The target is a DUF4352 domain-containing protein from Lactobacillaceae, and the sequence used here may be just one domain of it.

Target sequence: MKKGIYTGLMLASLTFGSALTTVVSTPDTTVQAKSVLKKTFKVGKTATYKGVSLKVNNFKYIEPGEYDLADDGNQFIVVNVTIKNKSRKSYDYNALYFKLNVNGNNKDMDAFPDSVSDLLESGTLDKGGSVTGNLVGEIKPGTKNPKLKMNVDVLDNSKNITFKLK

Its binding site is made largely of loops. These present hydrophobic patches at Y67, L69 and F112 and at V154 and L155, along with the acidic D108 and D110, while helices contribute Y6 and L96. The starting design was an 84-residue minibinder with two helices.

Starting sequence: SYEDAIEIQELENLIPYIESVLAEDIAELQALLAKGDLSDDEEKRIIELQVKIPGLQAKIADLKASFAREKVEAAKRAALKALQ

Here is the predicted structure of the unmutated complex.
Amino acid sequence: MKKGIYTGLMLASLTFGSALTTVVSTPDTTVQAKSVLKKTFKVGKTATYKGVSLKVNNFKYIEPGEYDLADDGNQFIVVNVTIKNKSRKSYDYNALYFKLNVNGNNKDMDAFPDSVSDLLESGTLDKGGSVTGNLVGEIKPGTKNPKLKMNVDVLDNSKNITFKLK
Amino acid sequence: SYEDAIEIQELENLIPYIESVLAEDIAELQALLAKGDLSDDEEKRIIELQVKIPGLQAKIADLKASFAREKVEAAKRAALKALQ
């Protein structure tokens, strides 16, 4: 019984290409009601996880220019963020750690309209270092309650700092 | 509190790094499954790996999809600029 169950799970693990939920599941085992990873922060607030801080400074919507690549009918959301490393080790930041969450669905922040400068991109922050930059995603007009998520553990997609963009 | 060593020195190595952690975890799981008599700690470790391994695979798949999309978008932008 144990070996059959393990074999089935192991095969599924080796062949999977899509992000299916790993169920983190019991309210009875919930320990940290106030953990940074379980909160949704407001624009202008600072969230800190293991000495690394994220602040969403502001956001705005812009329309695609004549030569911008966007799906028909979409606009851009531009999110200005500051990351600060208060930890004792270098911190690598990357725009790929950020997702735009809409109705439970995550999208990359991978738009590059000509009118937006100072894109966050990627880099390394030494102790005490900080960076401010723009993250740009596509969004359907009229979308309600978009959220910005930053993954804080490259080995665990469920560990995110979350900001509501309202 | 205590900081994990999550520093990735070179961002172009992110996927290979996660793949190496995955390979180590798979090898550990295979070794545990091949044992005859497991301790309670070893059975607990099997369960932990069975949760962790699909999570790492999902992370790798998500990153690969993100890189593929970025490549396509960069190629589209380059083609559009060449027409200007």
């Amino acid at each position: 019984m144990k070996k059959g169950i393990y074999t089935g799970l192991m095969l599924a693990s080796l062949t999977f290409g899509s992000a299916l939920t790993t169920v983190v599941s019991t309210p009875d085992t919930t320990v940290q009601a106030k953990s940074v990873l379980k909160k949704t922060f407001k624009v202008g607030k600072t969230a800190t996880y293991k000495g690394v801080s994220l602040k969403v400074n502001n956001f705005k919507y812009i329309e695609p220019g004549e030569y911008d690549l966007a799906d028909d009918g979409n606009q851009f959301i531009v999110v200005n963020v500051t990351i600060k490393n208060k930890s004792r080790k270098s911190y690598d930041y990357n725009a790929l750690y950020f997702k735009l969450n809409v109705n439970g669905n995550n999208k990359d922040m991978d738009a590059f309209p000509d009118s937006v400068s100072d894109l966050l991109e990627s880099g390394t922050l030494d102790k005490g270092g900080s960076v401010t930059g723009n993250l740009v995603g596509e969004i359907k007009p009229g979308t309600k309650n978009p959220k910005l998520k930053m993954n804080v553990d490259v080995l665990d997609n469920s560990k995110n700092i979350t900001f509501k963009l309202k | 509190s205590y900081e994990d060593a999550i520093e990735i020195q070179e961002l172009e190595n992110l996927i290979p790094y996660i793949e190496s952690v995955l390979a180590e975890d798979i090898a550990e799981l295979q070794a545990l499954l091949a044992k005859g008599d497991l301790s309670d700690d070893e059975e607990k470790r099997i369960i932990e790996l069975q949760v962790k391994i699909p999570g790492l695979q999902a992370k790798i798949a998500d990153l690969k999809a993100s890189f593929a999309r970025e490549k396509v978008e960069a190629a589209k932008r380059a083609a559009l600029k060449a027409l200007q």

Each trial changed the incumbent, the best design so far, and was judged against it. All structures and outcomes were computed, not measured in experiments.

The first trial's D62E variant looked like a worse binder than the start in the prediction. On the binder's second helix, D62 had formed a salt bridge with target K99. Glutamate keeps the charge and adds a carbon, so reach may have mattered, but the variant could not be placed reliably on the target.

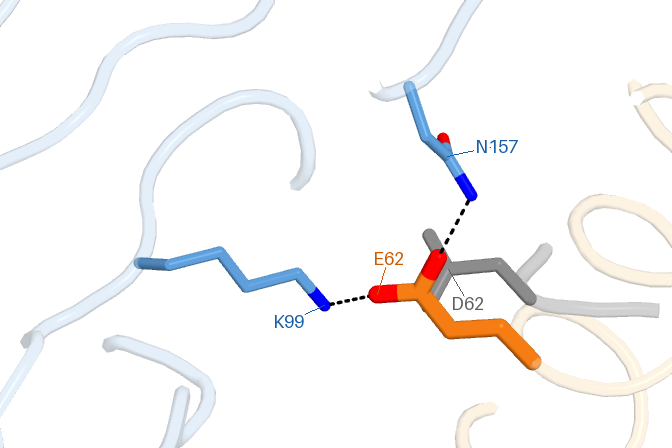
D62E beside target K99 and N157, with the old side chain gray, the new one orange and target residues blue. Throughout, dashed lines are the polar contacts of just the one model drawn; only those that persist from model to model count as bonds in the text.

E3Y and E73D together seemed to help predicted binding greatly. On the first helix, E3 had only grazed the target, and Y3 found no lasting contact. On the second, the shorter D73 rested against target L69, which E73 had merely brushed, though it also lay near the like-charged target D110. The binder shifted, bringing its L83 onto target Y67. Neither change could be credited alone, and both were carried into the new incumbent.

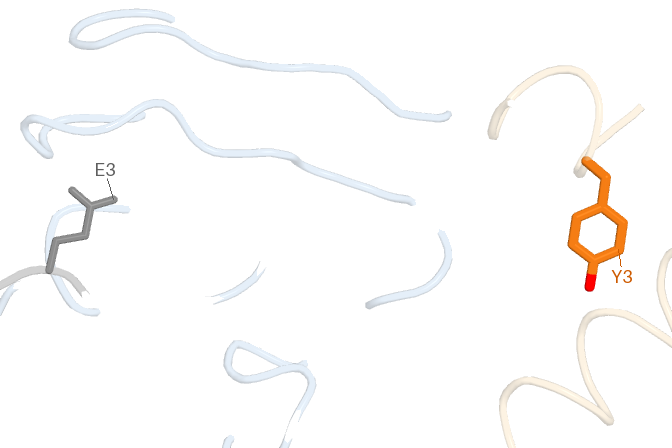
E3Y, with the old binder overlaid on the new pose and no target residue near enough to draw.

When it came to L14F, modelled binding got far worse. The first-helix leucine had leaned on target V154, and with phenylalanine no trustworthy pose emerged. The rigid ring may have been too bulky for that spot, and the leucine stayed.

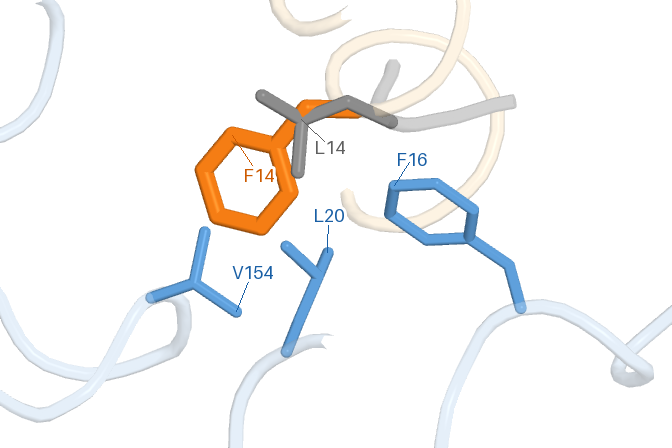
L14F, overlaid on the earlier design's pose, with target F16, L20 and V154.

Following E7R, the target was expected to be bound far better than by the incumbent. E7, on the first helix, had lacked a steady partner. Arginine lay against target L96, D110 and F112 and hydrogen-bonded to the backbone of target M109. Its long, positive side chain plausibly suited a greasy, acidic patch that would repel glutamate. As the pose adjusted, binder Y2 engaged target E121 and binder Y3 engaged target L119, while some packing on target V154 and L155 was lost. This variant became the incumbent.

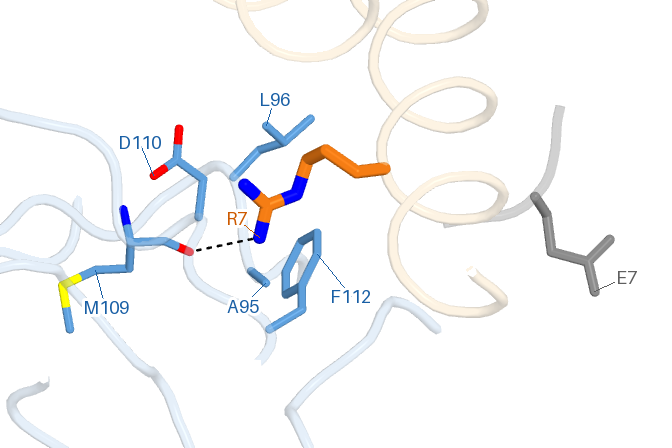
E7R among target L96, M109, D110 and F112, with the old binder overlaid on the new pose.

The Q50F variant looked neither better nor worse than the incumbent in the model. On the second helix, Q50 had touched target Y6 and L9 and hydrogen-bonded to the former's backbone. Phenylalanine lost that bond but extended the packing to target M10, perhaps an even trade. It was not kept.

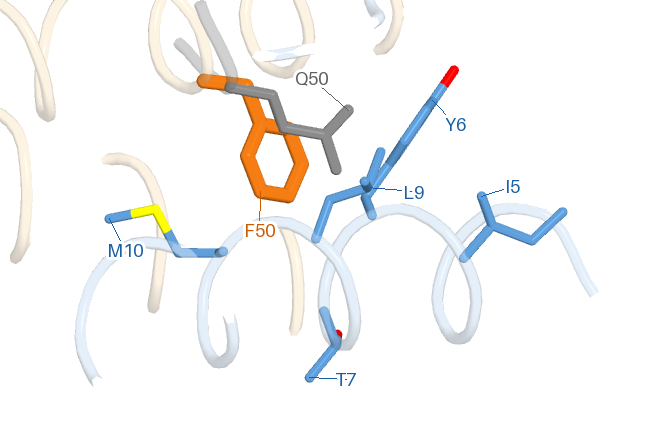
Q50F with target Y6, L9 and M10.

S20A with V21E seemed not to matter for predicted binding, so the incumbent stood. Position 20 on the first helix had no stable contact with either side chain. Next door, glutamate met target L155 as valine had, presumably using the hydrocarbon part of its side chain.

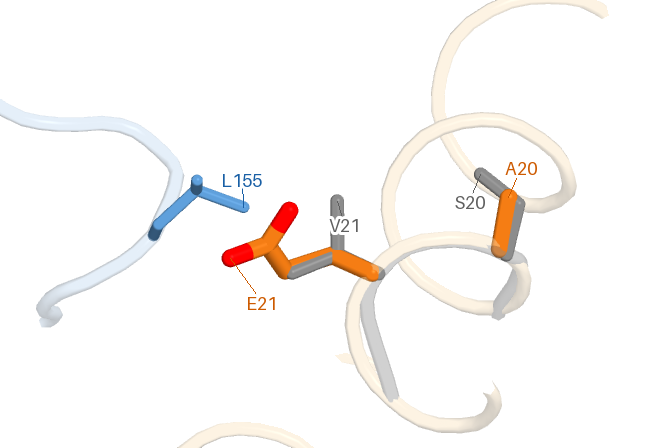
V21E and S20A with target L155, the old binder overlaid on the new pose.

As for D73N, computed binding stayed about where it was. Asparagine preserved the contact with target L69 and removed the negative charge near target D110. That repulsion apparently cost little, and D73 remained.

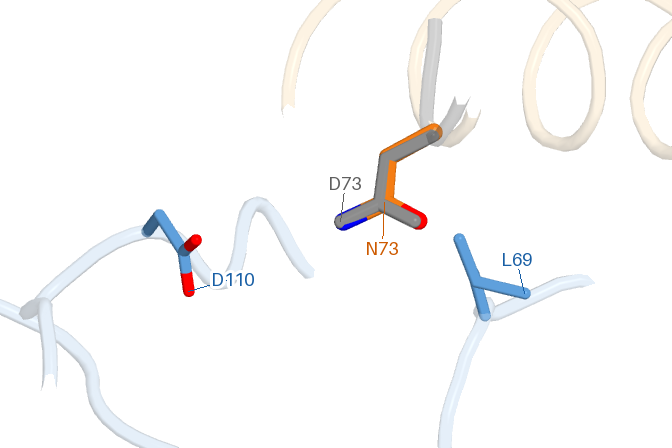
D73N with target L69 and D110.

After R7L and E24L, the target was predicted to be bound about as well as before. Leucine at position 7 still covered target L96, D110 and F112, although hydrogen bonds to target M109, L119 and S122 disappeared. Position 24, further along the first helix, had no steady contact either way. The pair was not adopted, but it suggested that arginine's benefit owed more to packing, or to replacing glutamate, than to positive charge.

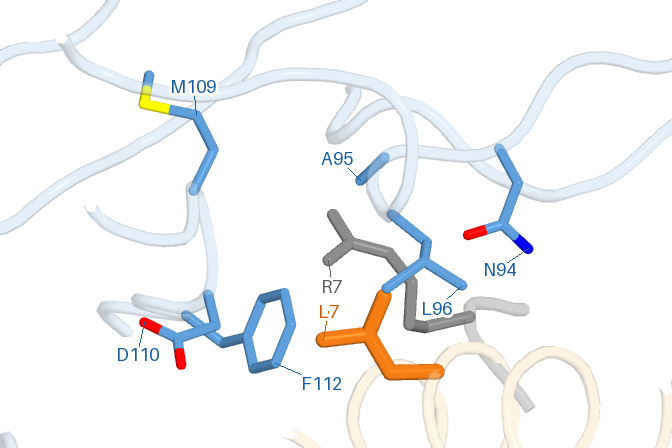
R7L with target L96, M109, D110 and F112.

The S20N variant looked like the incumbent's equal in predicted binding and was set aside. Like serine and alanine before it, asparagine found no regular partner on the target.

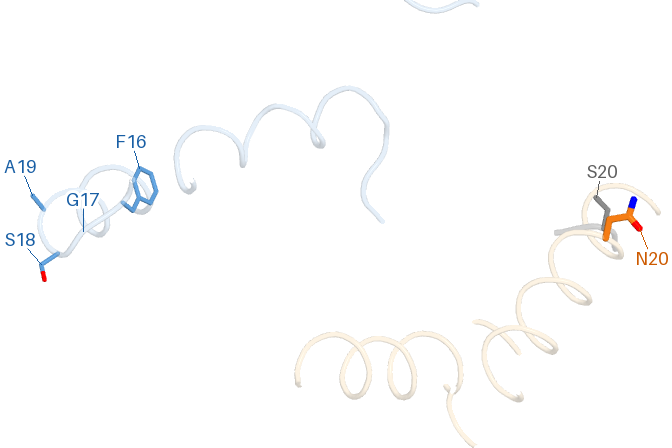
S20N with target F16, G17, S18 and A19.

K59N seemed to make little difference to modelled binding. The second-helix lysine had hydrogen-bonded to target N151 and N157. Asparagine held on to the latter and exchanged the former for the backbone of target V154, so one polar contact may have stood in for another. The incumbent kept its lysine.

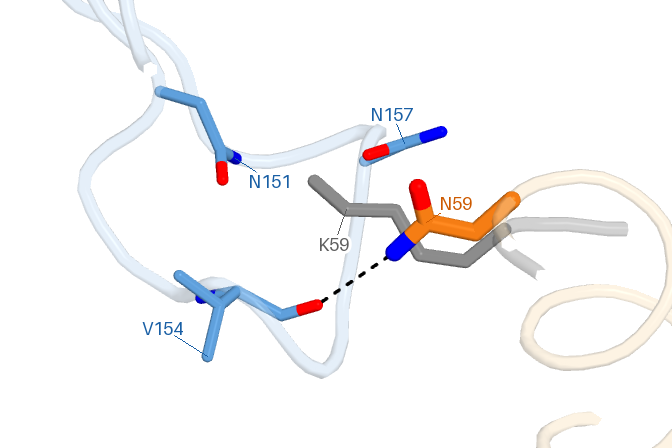
K59N with target N151, V154 and N157.

When it came to E43Q, predicted binding held level, and the change was dropped. E43, early in the second helix, had only skimmed target K2, and glutamine made no lasting contact. There was probably little attraction to lose.

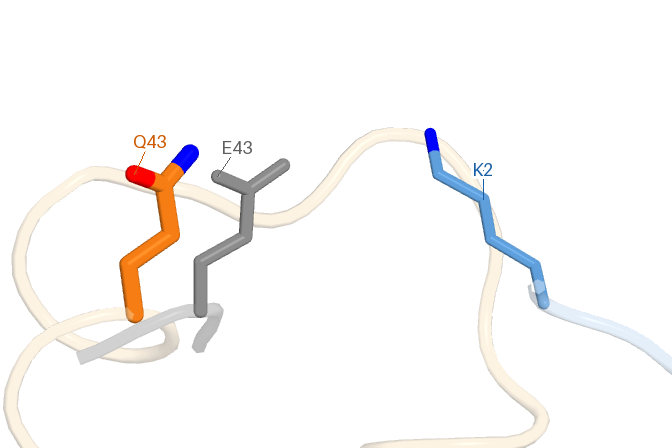
E43Q with target K2.

Following Y3E and V21L, the target was expected to be bound less well than by the incumbent. Binder Y3 had by now settled against target F112, L119 and E121, with a hydrogen bond to the L119 backbone. Glutamate lost that bond and the contact with target E121, which binder Y2 also released. Leucine at position 21 still touched target L155. Putting an acid near target E121 seemed the likelier cause, though the paired changes left that unproven.

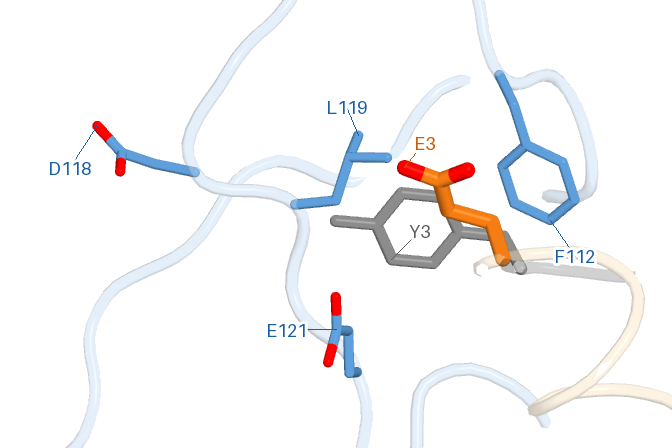
Y3E with target F112, D118, L119 and E121.

The R77M variant looked like a weaker binder in the prediction. Late in the second helix, arginine had spanned target L69 and F112 and hydrogen-bonded to the backbone of target D110. Methionine retained only the L69 contact, and binder R7 also slipped off target F112. A long nonpolar chain apparently could not replace arginine's charged, hydrogen-bonding tip, so R77 stayed.

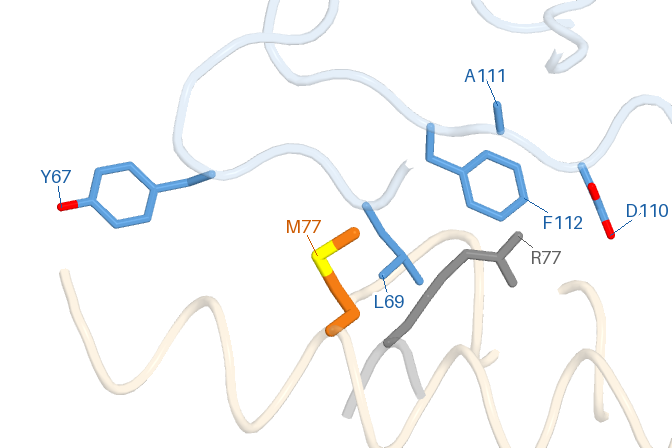
R77M with target L69, D110 and F112.

D4L with I46T seemed to hurt computed binding, and neither was kept. Leucine at position 4 touched target F112 as aspartate had, whereas the smaller, more polar threonine lost the contact that I46 made from the second helix to target Y6. Binder Y3 also lost its hydrogen bond to target L119, and binder E70 came near the like-charged target D108. Either change could have been responsible.

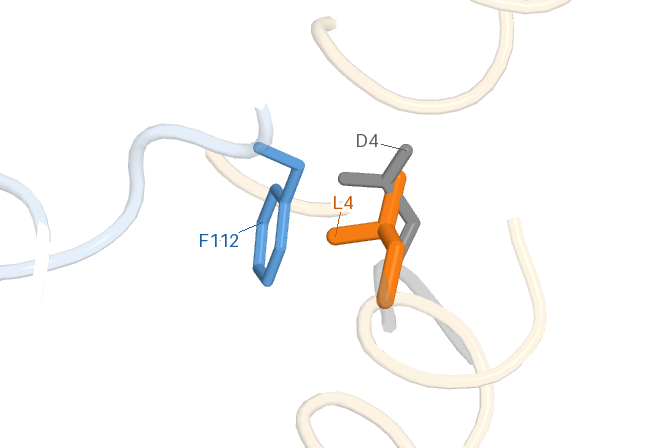
D4L with target F112.

With L80I, modelled binding stayed much the same, leaving the incumbent in place. Near the end of the second helix, both isomers nestled against target Y67 and L69. Binder L83 lost contact with target Y67 and binder Q84 lost its hydrogen bond to target D114, at no evident cost.

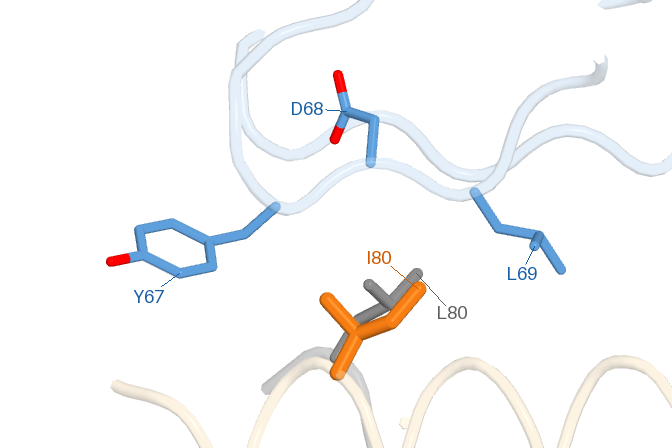
L80I with target Y67, D68 and L69.

After Y2G, the target was predicted to be held about as well as by the incumbent. Glycine gave up the tyrosine's packing and hydrogen bond with target E121, suggesting that this contact at the binder's tip was dispensable. The change was not carried forward.

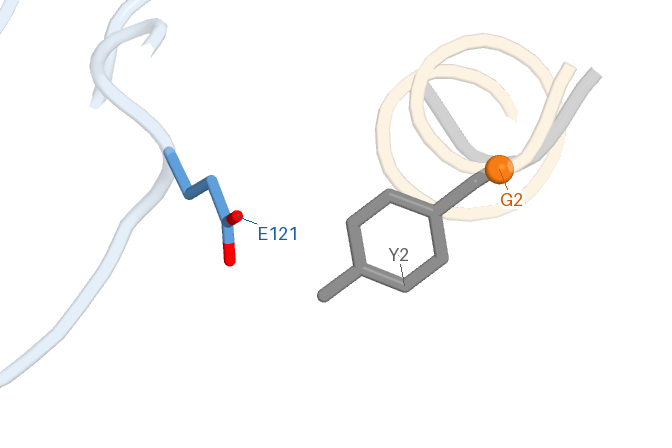
Y2G with target E121.

The variant with Q50W and L83I looked neither stronger nor weaker in predicted binding. Tryptophan left target Y6 and spread across target L9, M10, S13 and V24. Isoleucine kept leucine's contact with target Y67, while binder Q84 lost its bond to target D114. As with phenylalanine, new packing at position 50 may simply have offset what was lost.

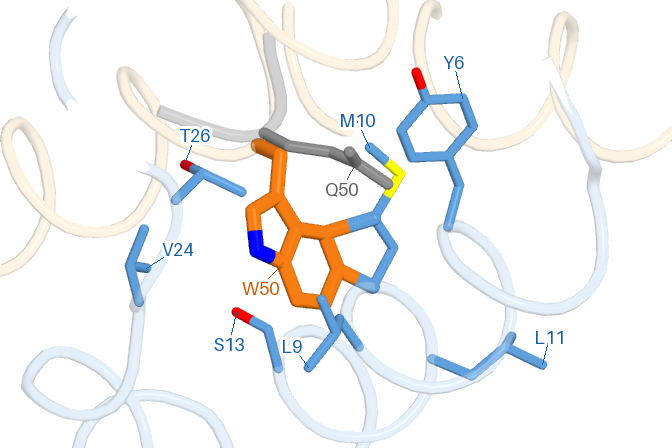
Q50W with target Y6, L9, M10, S13 and V24.

The best design overall carried E3Y, E7R and E73D, and its predicted binding ranked far above the start's.

Final sequence: SYYDAIRIQELENLIPYIESVLAEDIAELQALLAKGDLSDDEEKRIIELQVKIPGLQAKIADLKASFAREKVDAAKRAALKALQ

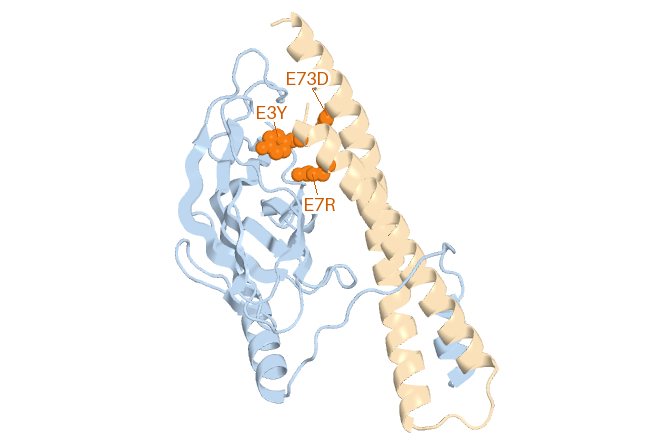
The final complex, with the target pale blue, the binder pale orange and the side chains from E3Y, E7R and E73D as orange spheres.

On the binder's first helix, the predictions favor a side chain at position 7 that can cover target L96, D110 and F112, with arginine and leucine both serving. They also favor leucine at 14 against target V154 and, less certainly, tyrosine at 3 against target L119 and E121. On the second helix, they favor arginine at 77, which combines packing with a backbone hydrogen bond, and aspartate over glutamate at 62. Around target Y67 and L69, they accept aspartate or asparagine at binder position 73 and leucine or isoleucine at 80.

Binder positions 2, 20, 43, 50 and 59 tolerated the replacements tried without improving. The predictions argue against glutamate at 7 and probably at 3, phenylalanine at 14, methionine at 77, and the combination of D4L with I46T.